The target is an RloB-like protein from Bacteroidales.

Target sequence: MRERREAFRDARLIVIASEGKATERIYFKALAKEYTNPRVHVHILERSIDEQNNSSPEHVLKQLNDYKSQYELEADDELWLVADKDRWTEAMLSRVATECSQEVAMHMALSNPCFELWLLLHIEDAASLPPEEQKQWMENRRKSRNADPYLKVRLRKNMGSYHESSYDALALIAHVEDAIERARALDENPNDRWPQTLGTRVYLLAESVMNRN

The starting binder, a 92-residue minibinder: MHARIETLEELDAFEAEFQKRAAKAIAEGDFDDDDIAEFREDAAEAFANARKAVEAGNTVTGSIQVFEDGDVELEFTYRRDEKLYVFSAELS

Predicted structure:
């Protein structure tokens, strides 16, 4: 008979909801396991099955609000909306950001153009690249209709293999401190609601999961 | 699926929903039988702990999630005396 005590923590809850299918969950599940901390519990929300192709920031916000209606927040608890900038209108992102700002516990971590930027910062220092190359990162273009976007191609080249639903997050996370420094260096206007150019706010979420706030 | 659970009747309803969702995910997945058995044991323990928490007057947040890679997660959280309690089971 296996003996199991009640899980007891003097901990804050970090709830993470994202628009992506698996990429963000793979990353944050691995980060939380690598940086196990008795003061932090990470709860990652699933995507809606009915919304698998249309998980907009407004839908992600609805998921967080639904969770909040089922759980009474404490002062240190956090709710994080993780989204890509490049798929959505500024009007929608502005509405979502405004609603997030009305709840002290709610935070928005946008990546411009997308979450793969955050992953690439574990490998490369984007701020030190030539301006033309940074423009390629920002534009994140596909070479053809059926090709992958630029950042995904670059990530696959650097890692030797990469699939958005199956990648070696631990290999990246070994360099998470570098990723945080590089993301912060790109984030020239941290008081903006999200990076207006190449940049990501995911480093703030990573620091919180690692209990570095 | 998340639910605010304040009564044993609500917990029983949540358990019925869990069994339905877990059975579907197990049928659609390709899990090792030993992993399924461990998941069922851990889930039973999590429900037993959630029951004790509800009987003691706590409000419990229940979570049943089936992820796109097929993983199934059951989790209960509640606060008592400003401490967070977590009971969970995962099939992966």
């Amino acid at each position: 008979m296996r003996e199991r005590r009640e899980a007891f923590r003097d901990a804050r809850l970090i709830v993470i909801a994202s628009e992506g299918k698996a990429t963000e969950r793979i990353y944050f599940k691995a980060l939380a396991k690598e940086y196990t901390n008795p003061r932090v519990h990470v709860h990652i929300l699933e995507r809606s099955i009915d919304e698998q192709n249309n998980s907009s920031p407004e839908h992600v916000l609805k998921q967080l609000n639904d969770y909040k209606s089922q759980y009474e927040l404490e002062a240190d608890d956090e709710l994080w909306l993780v989204a890509d900038k490049d798929r959505w209108t500024e009007a929608m992102l502005s509405r979502v950001a405004t609603e997030c700002s009305q709840e002290v516990a709610m935070h928005m971590a946008l990546s411009n153009p997308c979450f793969e930027l955050w992953l690439l910062l574990h490998i490369e220092d984007a701020a030190s690249l030539p301006p033309e190359e940074q423009k390629q990162w920002m534009e994140n273009r596909r070479k053809s209709r059926n090709a992958d976007p630029y950042l995904k191609v670059r990530l696959r080249k650097n890692m030797g293999s990469y699939h958005e639903s199956s990648y070696d997050a631990l290999a990246l996370i070994a360099h998470v401190e570098d990723a945080i420094e590089r993301a912060r260096a790109l984030d020239e206007n941290p008081n903006d609601r999200w990076p207006q150019t190449l940049g990501t706010r995911v480093y703030l979420l990573a620091e919180s999961v690692m209990n570095r706030n | 699926m998340h639910a605010r659970i304040e009564t044993l009747e609500e917990l029983d309803a949540f358990e019925a929903e869990f069994q339905k969702r877990a059975a579907k995910a197990i049928a659609e997945g390709d899990f090792d039988d030993d992993d399924i058995a461990e998941f069922r044991e851990d889930a039973a323990e999590a429900f037993a702990n959630a029951r004790k928490a509800v009987e003691a007057g706590n409000t419990v947040t229940g979570s049943i999630q089936v992820f796109e890679d097929g993983d199934v997660e059951l989790e209960f959280t509640y606060r008592r005396d400003e401490k967070l309690y977590v009971f969970s089971a995962e099939l992966s």

The site spans strand residues L13, H41 and H43, helix residues R25, K29 and Y67, and loops carrying A11, E46, R47, Y71 and D77. Names like these always refer to the target; binder residues are given by position. All structures and binding effects here come from computation, not experiment. Each mutant is built on and compared with the baseline, the best design so far.

## Mutant 1

With R to K at position 4, the binder's predicted grip on the target tightens. Both residues rest against Q70 and form a backbone hydrogen bond with it, so local contacts do not explain the gain. A new salt bridge between position 45 and target R4 may contribute. The mutation joins the baseline.

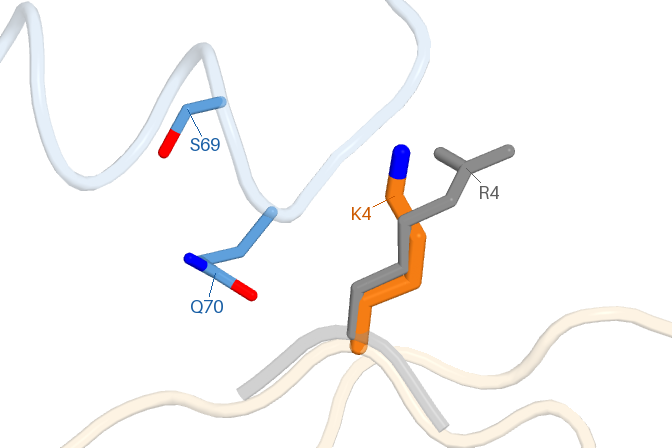
R to K at position 4, with the old side chain gray, the new one orange and target S69 and Q70 blue. The close-ups each come from a single predicted structure, whose polar contacts are dashed; the description keeps to bonds found in a majority of the models.

## Mutant 2

If the binder takes on F to M at position 39, its engagement will likely be impaired. Neither side chain at this helix position contacts the target steadily. Position 1 loses its backbone hydrogen bond to E46, but the cause of the decline is unclear. Phenylalanine stays.

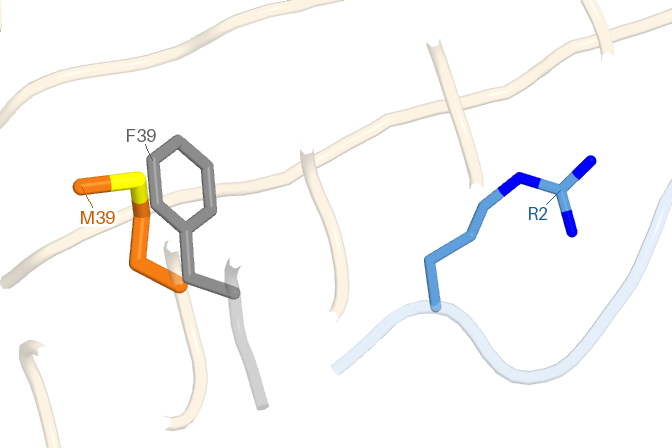
F to M at position 39, with target R2.

## Mutant 3

The computed affinity conferred by E to G at position 82 exceeds the baseline's. This loop residue only grazes D10 before and after, so contacts offer no explanation. Glycine may let the loop turn more easily. It is carried forward.

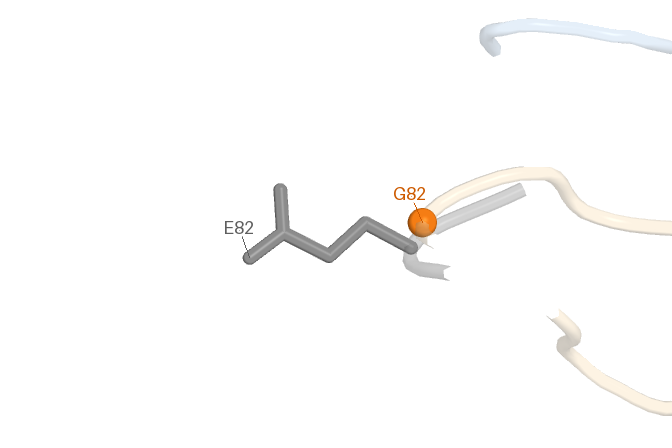
E to G at position 82, with no target residue near enough to show.

## Mutant 4

If V to K at position 66, T to R at position 77 and L to I at position 84 are introduced, binding is predicted to improve. All three lie in strands. Position 66 keeps its backbone hydrogen bond to E46. Where threonine only brushed Y71, arginine lies against L13 and hydrogen-bonds to Y67. Isoleucine replaces leucine's glancing contacts with packing against A11, R12, L13 and H41. The binder's first strand also trades contacts with Q70 for Y71.

Better coverage around L13 plausibly helps, though this mutant cannot apportion the credit. All three mutations enter the baseline.

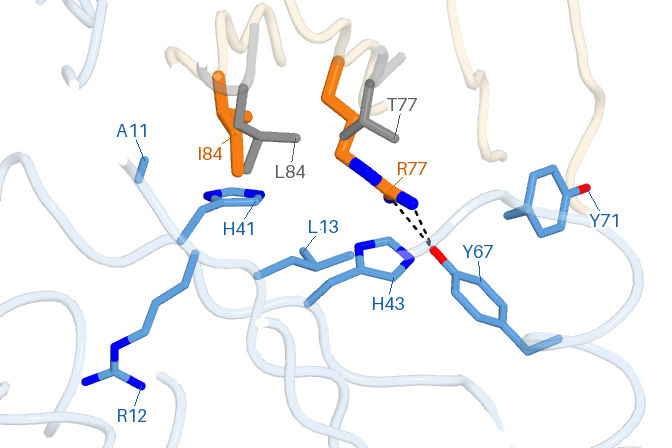
L to I at position 84 and T to R at position 77, with target residues including L13, H41 and Y67.

## Mutant 5

With R to I at position 77, the modelled grip loosens. Isoleucine still meets L13 but cannot hydrogen-bond to Y67, and position 84 loses contact with H41. Nonpolar packing alone seems to do only part of arginine's job. Arginine stays.

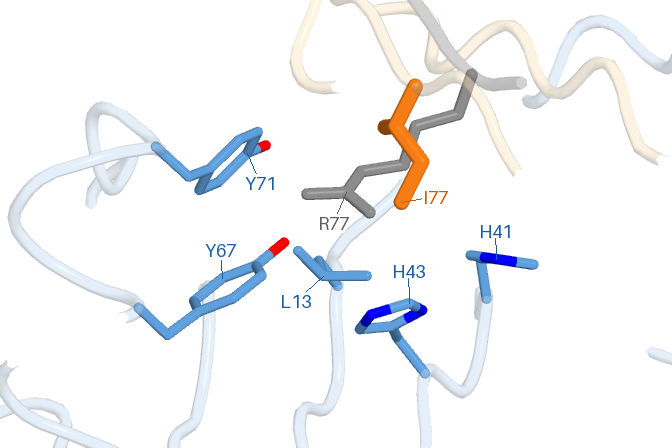
R to I at position 77, with target residues including L13 and Y67.

## Mutant 6

If the binder takes on K to Y at position 83, its engagement will likely be preserved. Lysine at this strand position has no stable target contact, and tyrosine merely skims A7 and A11, while position 79 loses its hydrogen bond to A11. The baseline is unchanged.

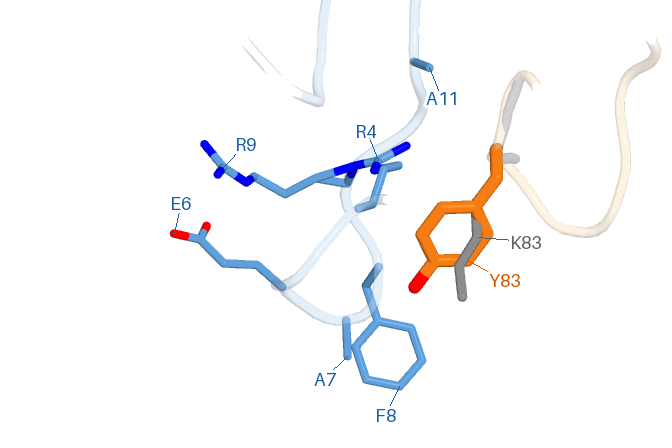
K to Y at position 83, with target residues including A7 and A11.

## Mutant 7

The predicted affinity with R to A at position 77 trails the baseline's by a wide margin. Alanine reaches neither L13 nor Y67. The backbone bond from position 82 to A11 also goes, as does the packing of position 84 against H41. A long side chain here appears to support the surrounding patch, and arginine is kept.

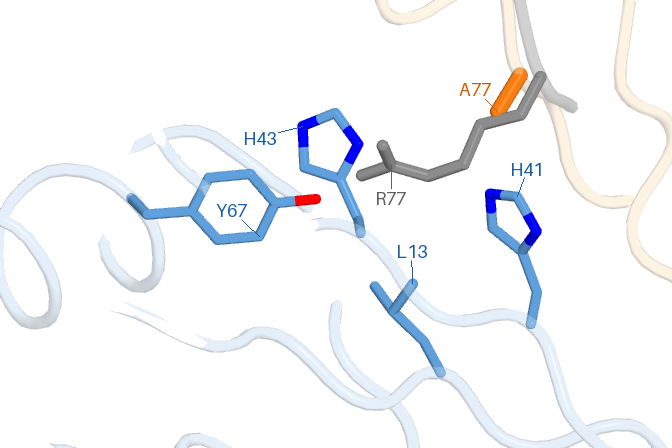
R to A at position 77, with target L13, H41, H43 and Y67.

## Mutant 8

If H to L at position 2 is introduced, binding is expected to weaken sharply. Histidine, in the first strand, hydrogen-bonds to H43, nestles against Y67 and Y71, and has a backbone bond to Y71. Leucine retains only the Y67 contact, suggesting that this spot needs a ring that both packs and hydrogen-bonds. The mutation is dropped.

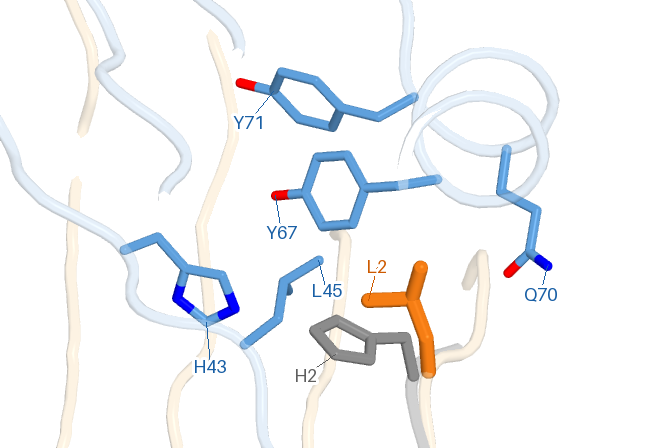
H to L at position 2, with target residues including H43, Y67 and Y71.

## Mutant 9

With K to S at position 66, the predicted grip neither tightens nor loosens. Both residues bond to E46 through the backbone, which probably explains why the side chain matters little. Lysine remains.

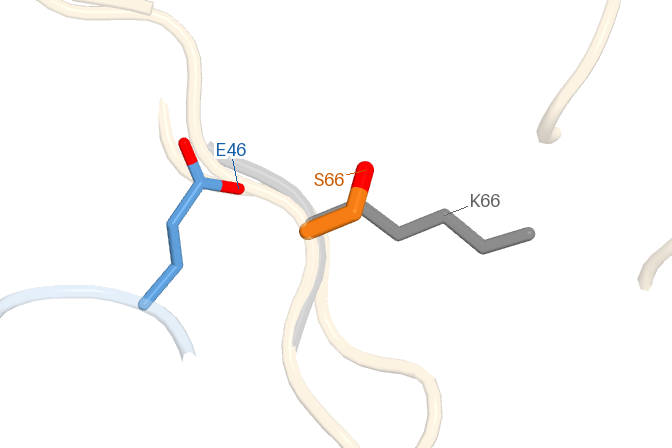
K to S at position 66, with target E46.

## Mutant 10

If the binder takes on I to E at position 84, its engagement will likely be severely impaired. The mutant cannot be placed reliably on the target, so its contacts are unknown. Isoleucine sits against A11, R12, L13 and H41, where burying a negative charge is probably costly. Isoleucine stays.

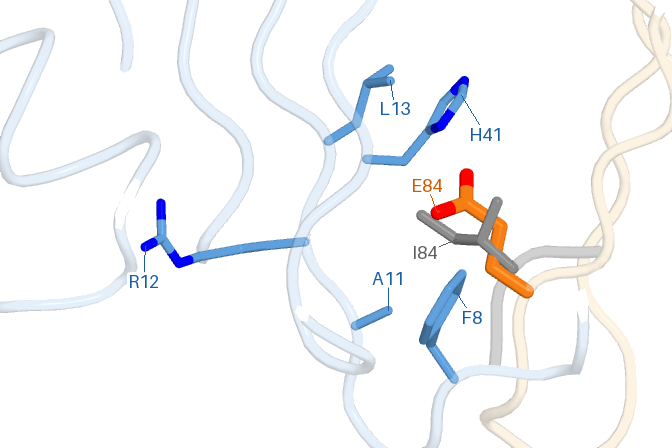
I to E at position 84, overlaid on the baseline pose, with target F8, A11, R12, L13 and H41.

## Mutant 11

The computed affinity with E to P at position 68 falls far below the baseline's. In this loop, glutamate touches A22 and forms a salt bridge with R47, whereas proline touches A22 and E46. Positions 1 and 66 lose their backbone bonds to E46, and new contacts near the target's N-terminus do not compensate. Proline's rigid backbone may distort the loop. It is not retained.

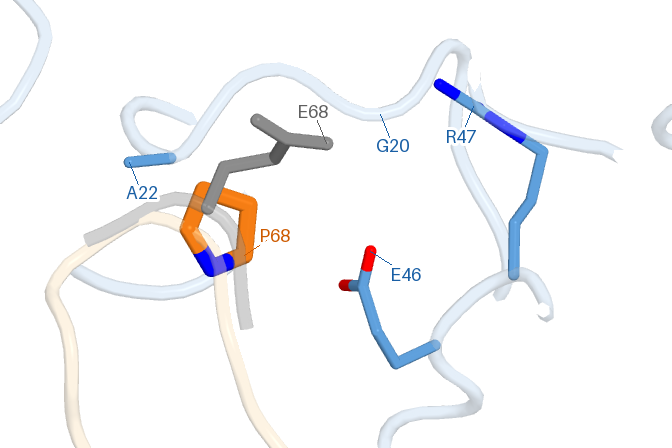
E to P at position 68, with target G20, A22, E46 and R47.

## Mutant 12

If R to L at position 79 is introduced, binding is predicted to weaken greatly, and no dependable bound arrangement emerges. From its strand, arginine hydrogen-bonds to the A11 backbone, leans on E74 and forms a salt bridge with D77. Leucine presumably lacks the reach and charge this acidic patch needs. The baseline stands.

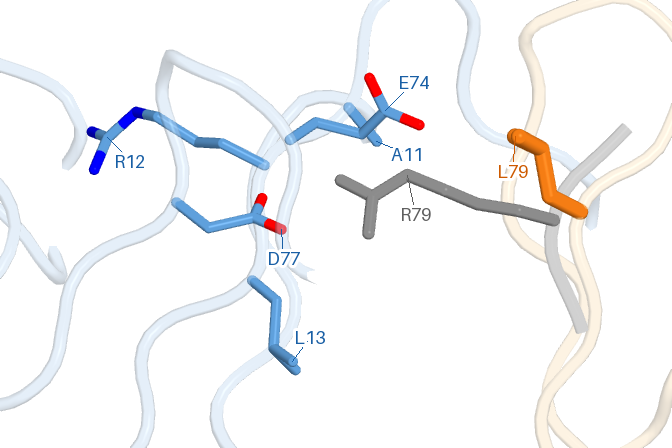
R to L at position 79, overlaid on the baseline pose, with target residues including A11, E74 and D77.

## Mutant 13

With S to T at position 63, the modelled grip loosens markedly. Serine at this strand position hardly reaches H43. Threonine presses against it, while positions 1 and 79 lose their hydrogen bonds to E46 and A11, respectively. The added methyl group may crowd a close fit. Serine stays.

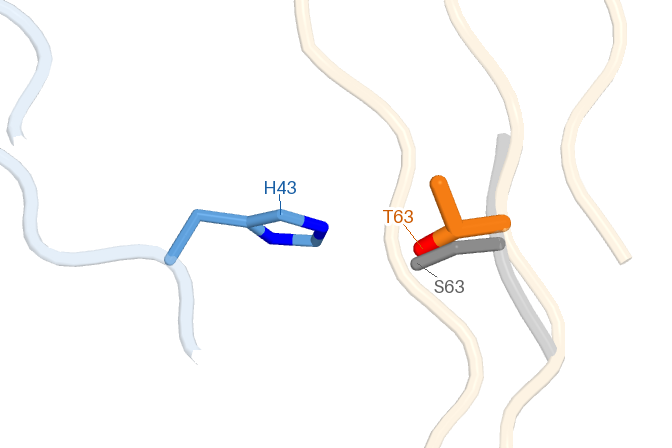
S to T at position 63, with target H43.

## Mutant 14

If the binder takes on I to P at position 64, its engagement will likely suffer badly. Only a faint contact with E46 disappears, too little to explain the drop. Proline lacks a backbone NH and probably disrupts the binder's second strand. The mutation is discarded.

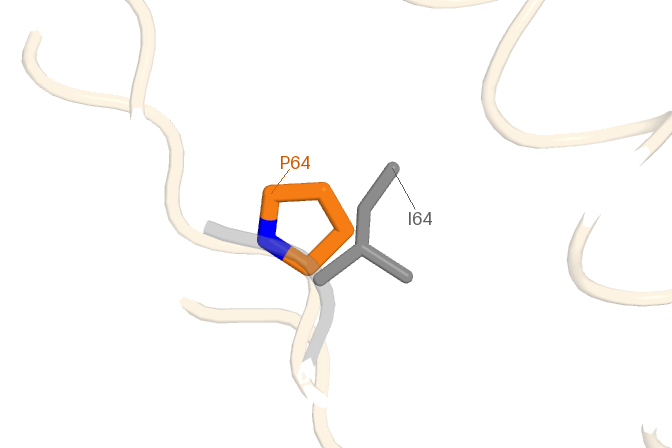
I to P at position 64, with no target residue near enough to show.

## Mutant 15

With A to V at position 3, E to K at position 45 and F to M at position 67, predicted affinity lags far behind the baseline's. Position 3 keeps its backbone bond to Y71, and helix position 45 has no lasting contact either way. On the second strand, methionine retains phenylalanine's contacts with R25 and E46 but loses I44. Backbone bonds to E46 also go, although position 73 gains a salt bridge with K29. No single mutation can be blamed, and none is kept.

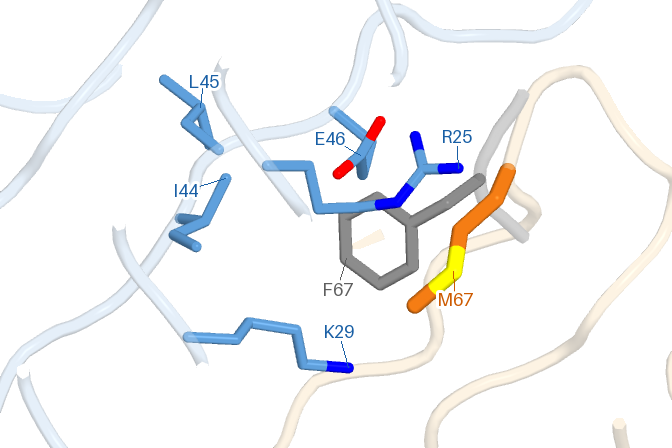
F to M at position 67, with target residues including R25, I44 and E46.

## Mutant 16

If F to W at position 67, R to Q at position 77 and I to L at position 84 are introduced, binding is expected to weaken substantially. The binder shifts on the target. Tryptophan trades E46 for K29, glutamine keeps the Y67 hydrogen bond but loses L13, and leucine meets H41 and Y71 while leaving A11, R12 and L13. Uncovering L13 may hurt, but the effects cannot be separated. All three are dropped.

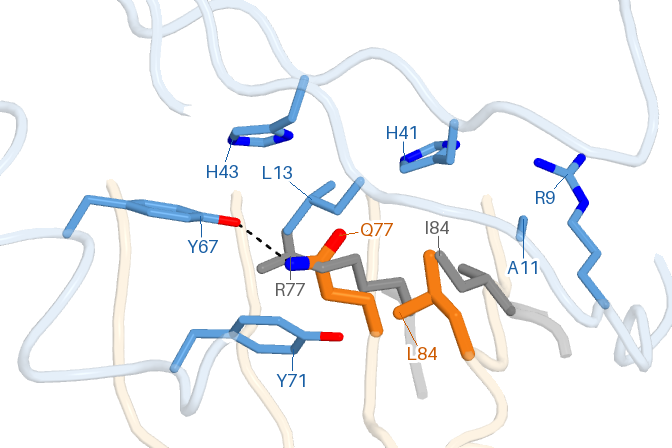
I to L at position 84 and R to Q at position 77, with target residues including L13, H41, Y67 and Y71.

## Mutant 17

With E to K at position 68, the predicted grip is about the same. Lysine keeps the A22 contact but puts a positive charge beside R47 in place of the salt bridge, and positions 1 and 66 lose their backbone bonds to E46. These interactions therefore seem dispensable, pointing to backbone shape as proline's problem here. The baseline keeps glutamate.

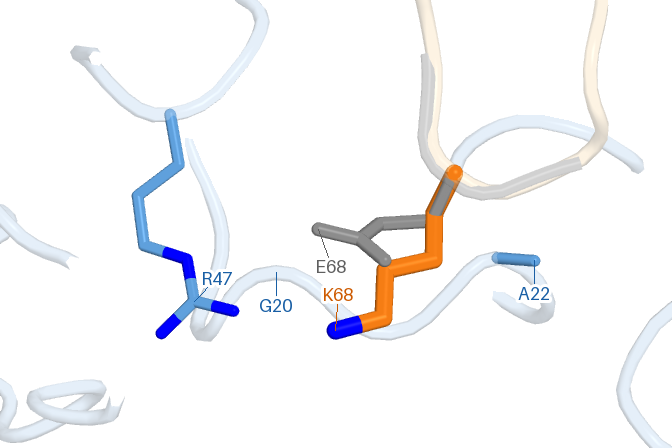
E to K at position 68, with target G20, A22 and R47.

## Mutant 18

If the binder takes on A to L at position 3, E to D at position 73 and V to L at position 86, its engagement will likely be much impaired. Among these strand positions, 3 still bonds to Y71, 86 still meets H41, and 73 goes from marginal contacts to salt bridges with R25 and K29. However, positions 79 and 82 lose their hydrogen bonds to A11, and position 1 its bond to E46. The bulkier leucines may disturb the fit, though neither is tested alone. None of the three is adopted.

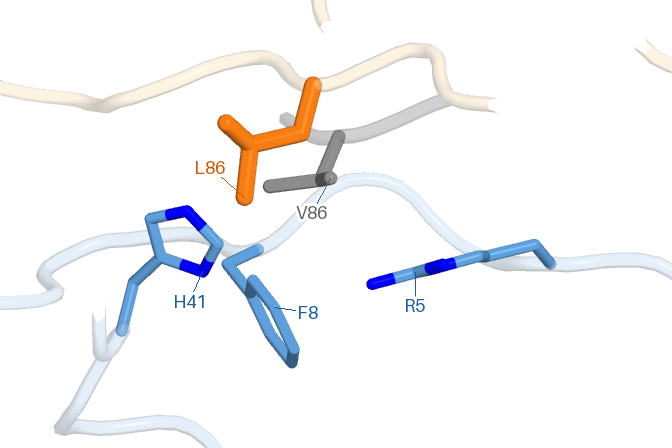
V to L at position 86, with target R5, F8 and H41.

## The resulting design

The best design is mutant 4, predicted to bind far better than the start. It carries R to K at position 4, V to K at position 66, T to R at position 77, E to G at position 82 and L to I at position 84.

Final sequence: MHAKIETLEELDAFEAEFQKRAAKAIAEGDFDDDDIAEFREDAAEAFANARKAVEAGNTVTGSIQKFEDGDVELEFRYRRDGKIYVFSAELS

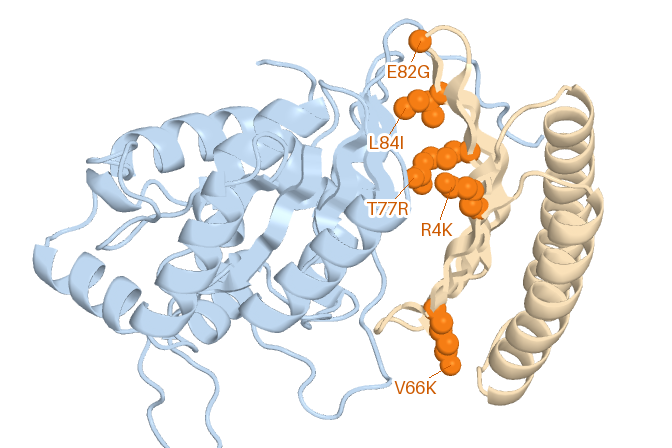
The final complex, with the target pale blue, the binder pale orange and the mutated side chains as orange spheres.

## What the target wants

The predictions favor a binder sheet that covers the patch around L13, H41, H43 and Y67. Its key side chains are histidine at position 2 for H43 and the tyrosines, arginine at position 77 to span L13 and Y67, arginine at position 79 for D77, and nonpolar isoleucine at position 84. They also favor small serine at position 63, glycine at position 82, lysine at position 4 and phenylalanine at position 39. Phenylalanine at position 67 and the acidic residues facing R25 and K29 belong to the modelled interface but are not tested individually.

Positions 66 and 83 tolerate the substitutions tried, and position 68 accepts a charge reversal. The predictions argue against proline at positions 64 and 68, negative charge at position 84, added bulk at position 63, and purely aliphatic side chains at positions 2, 77 and 79.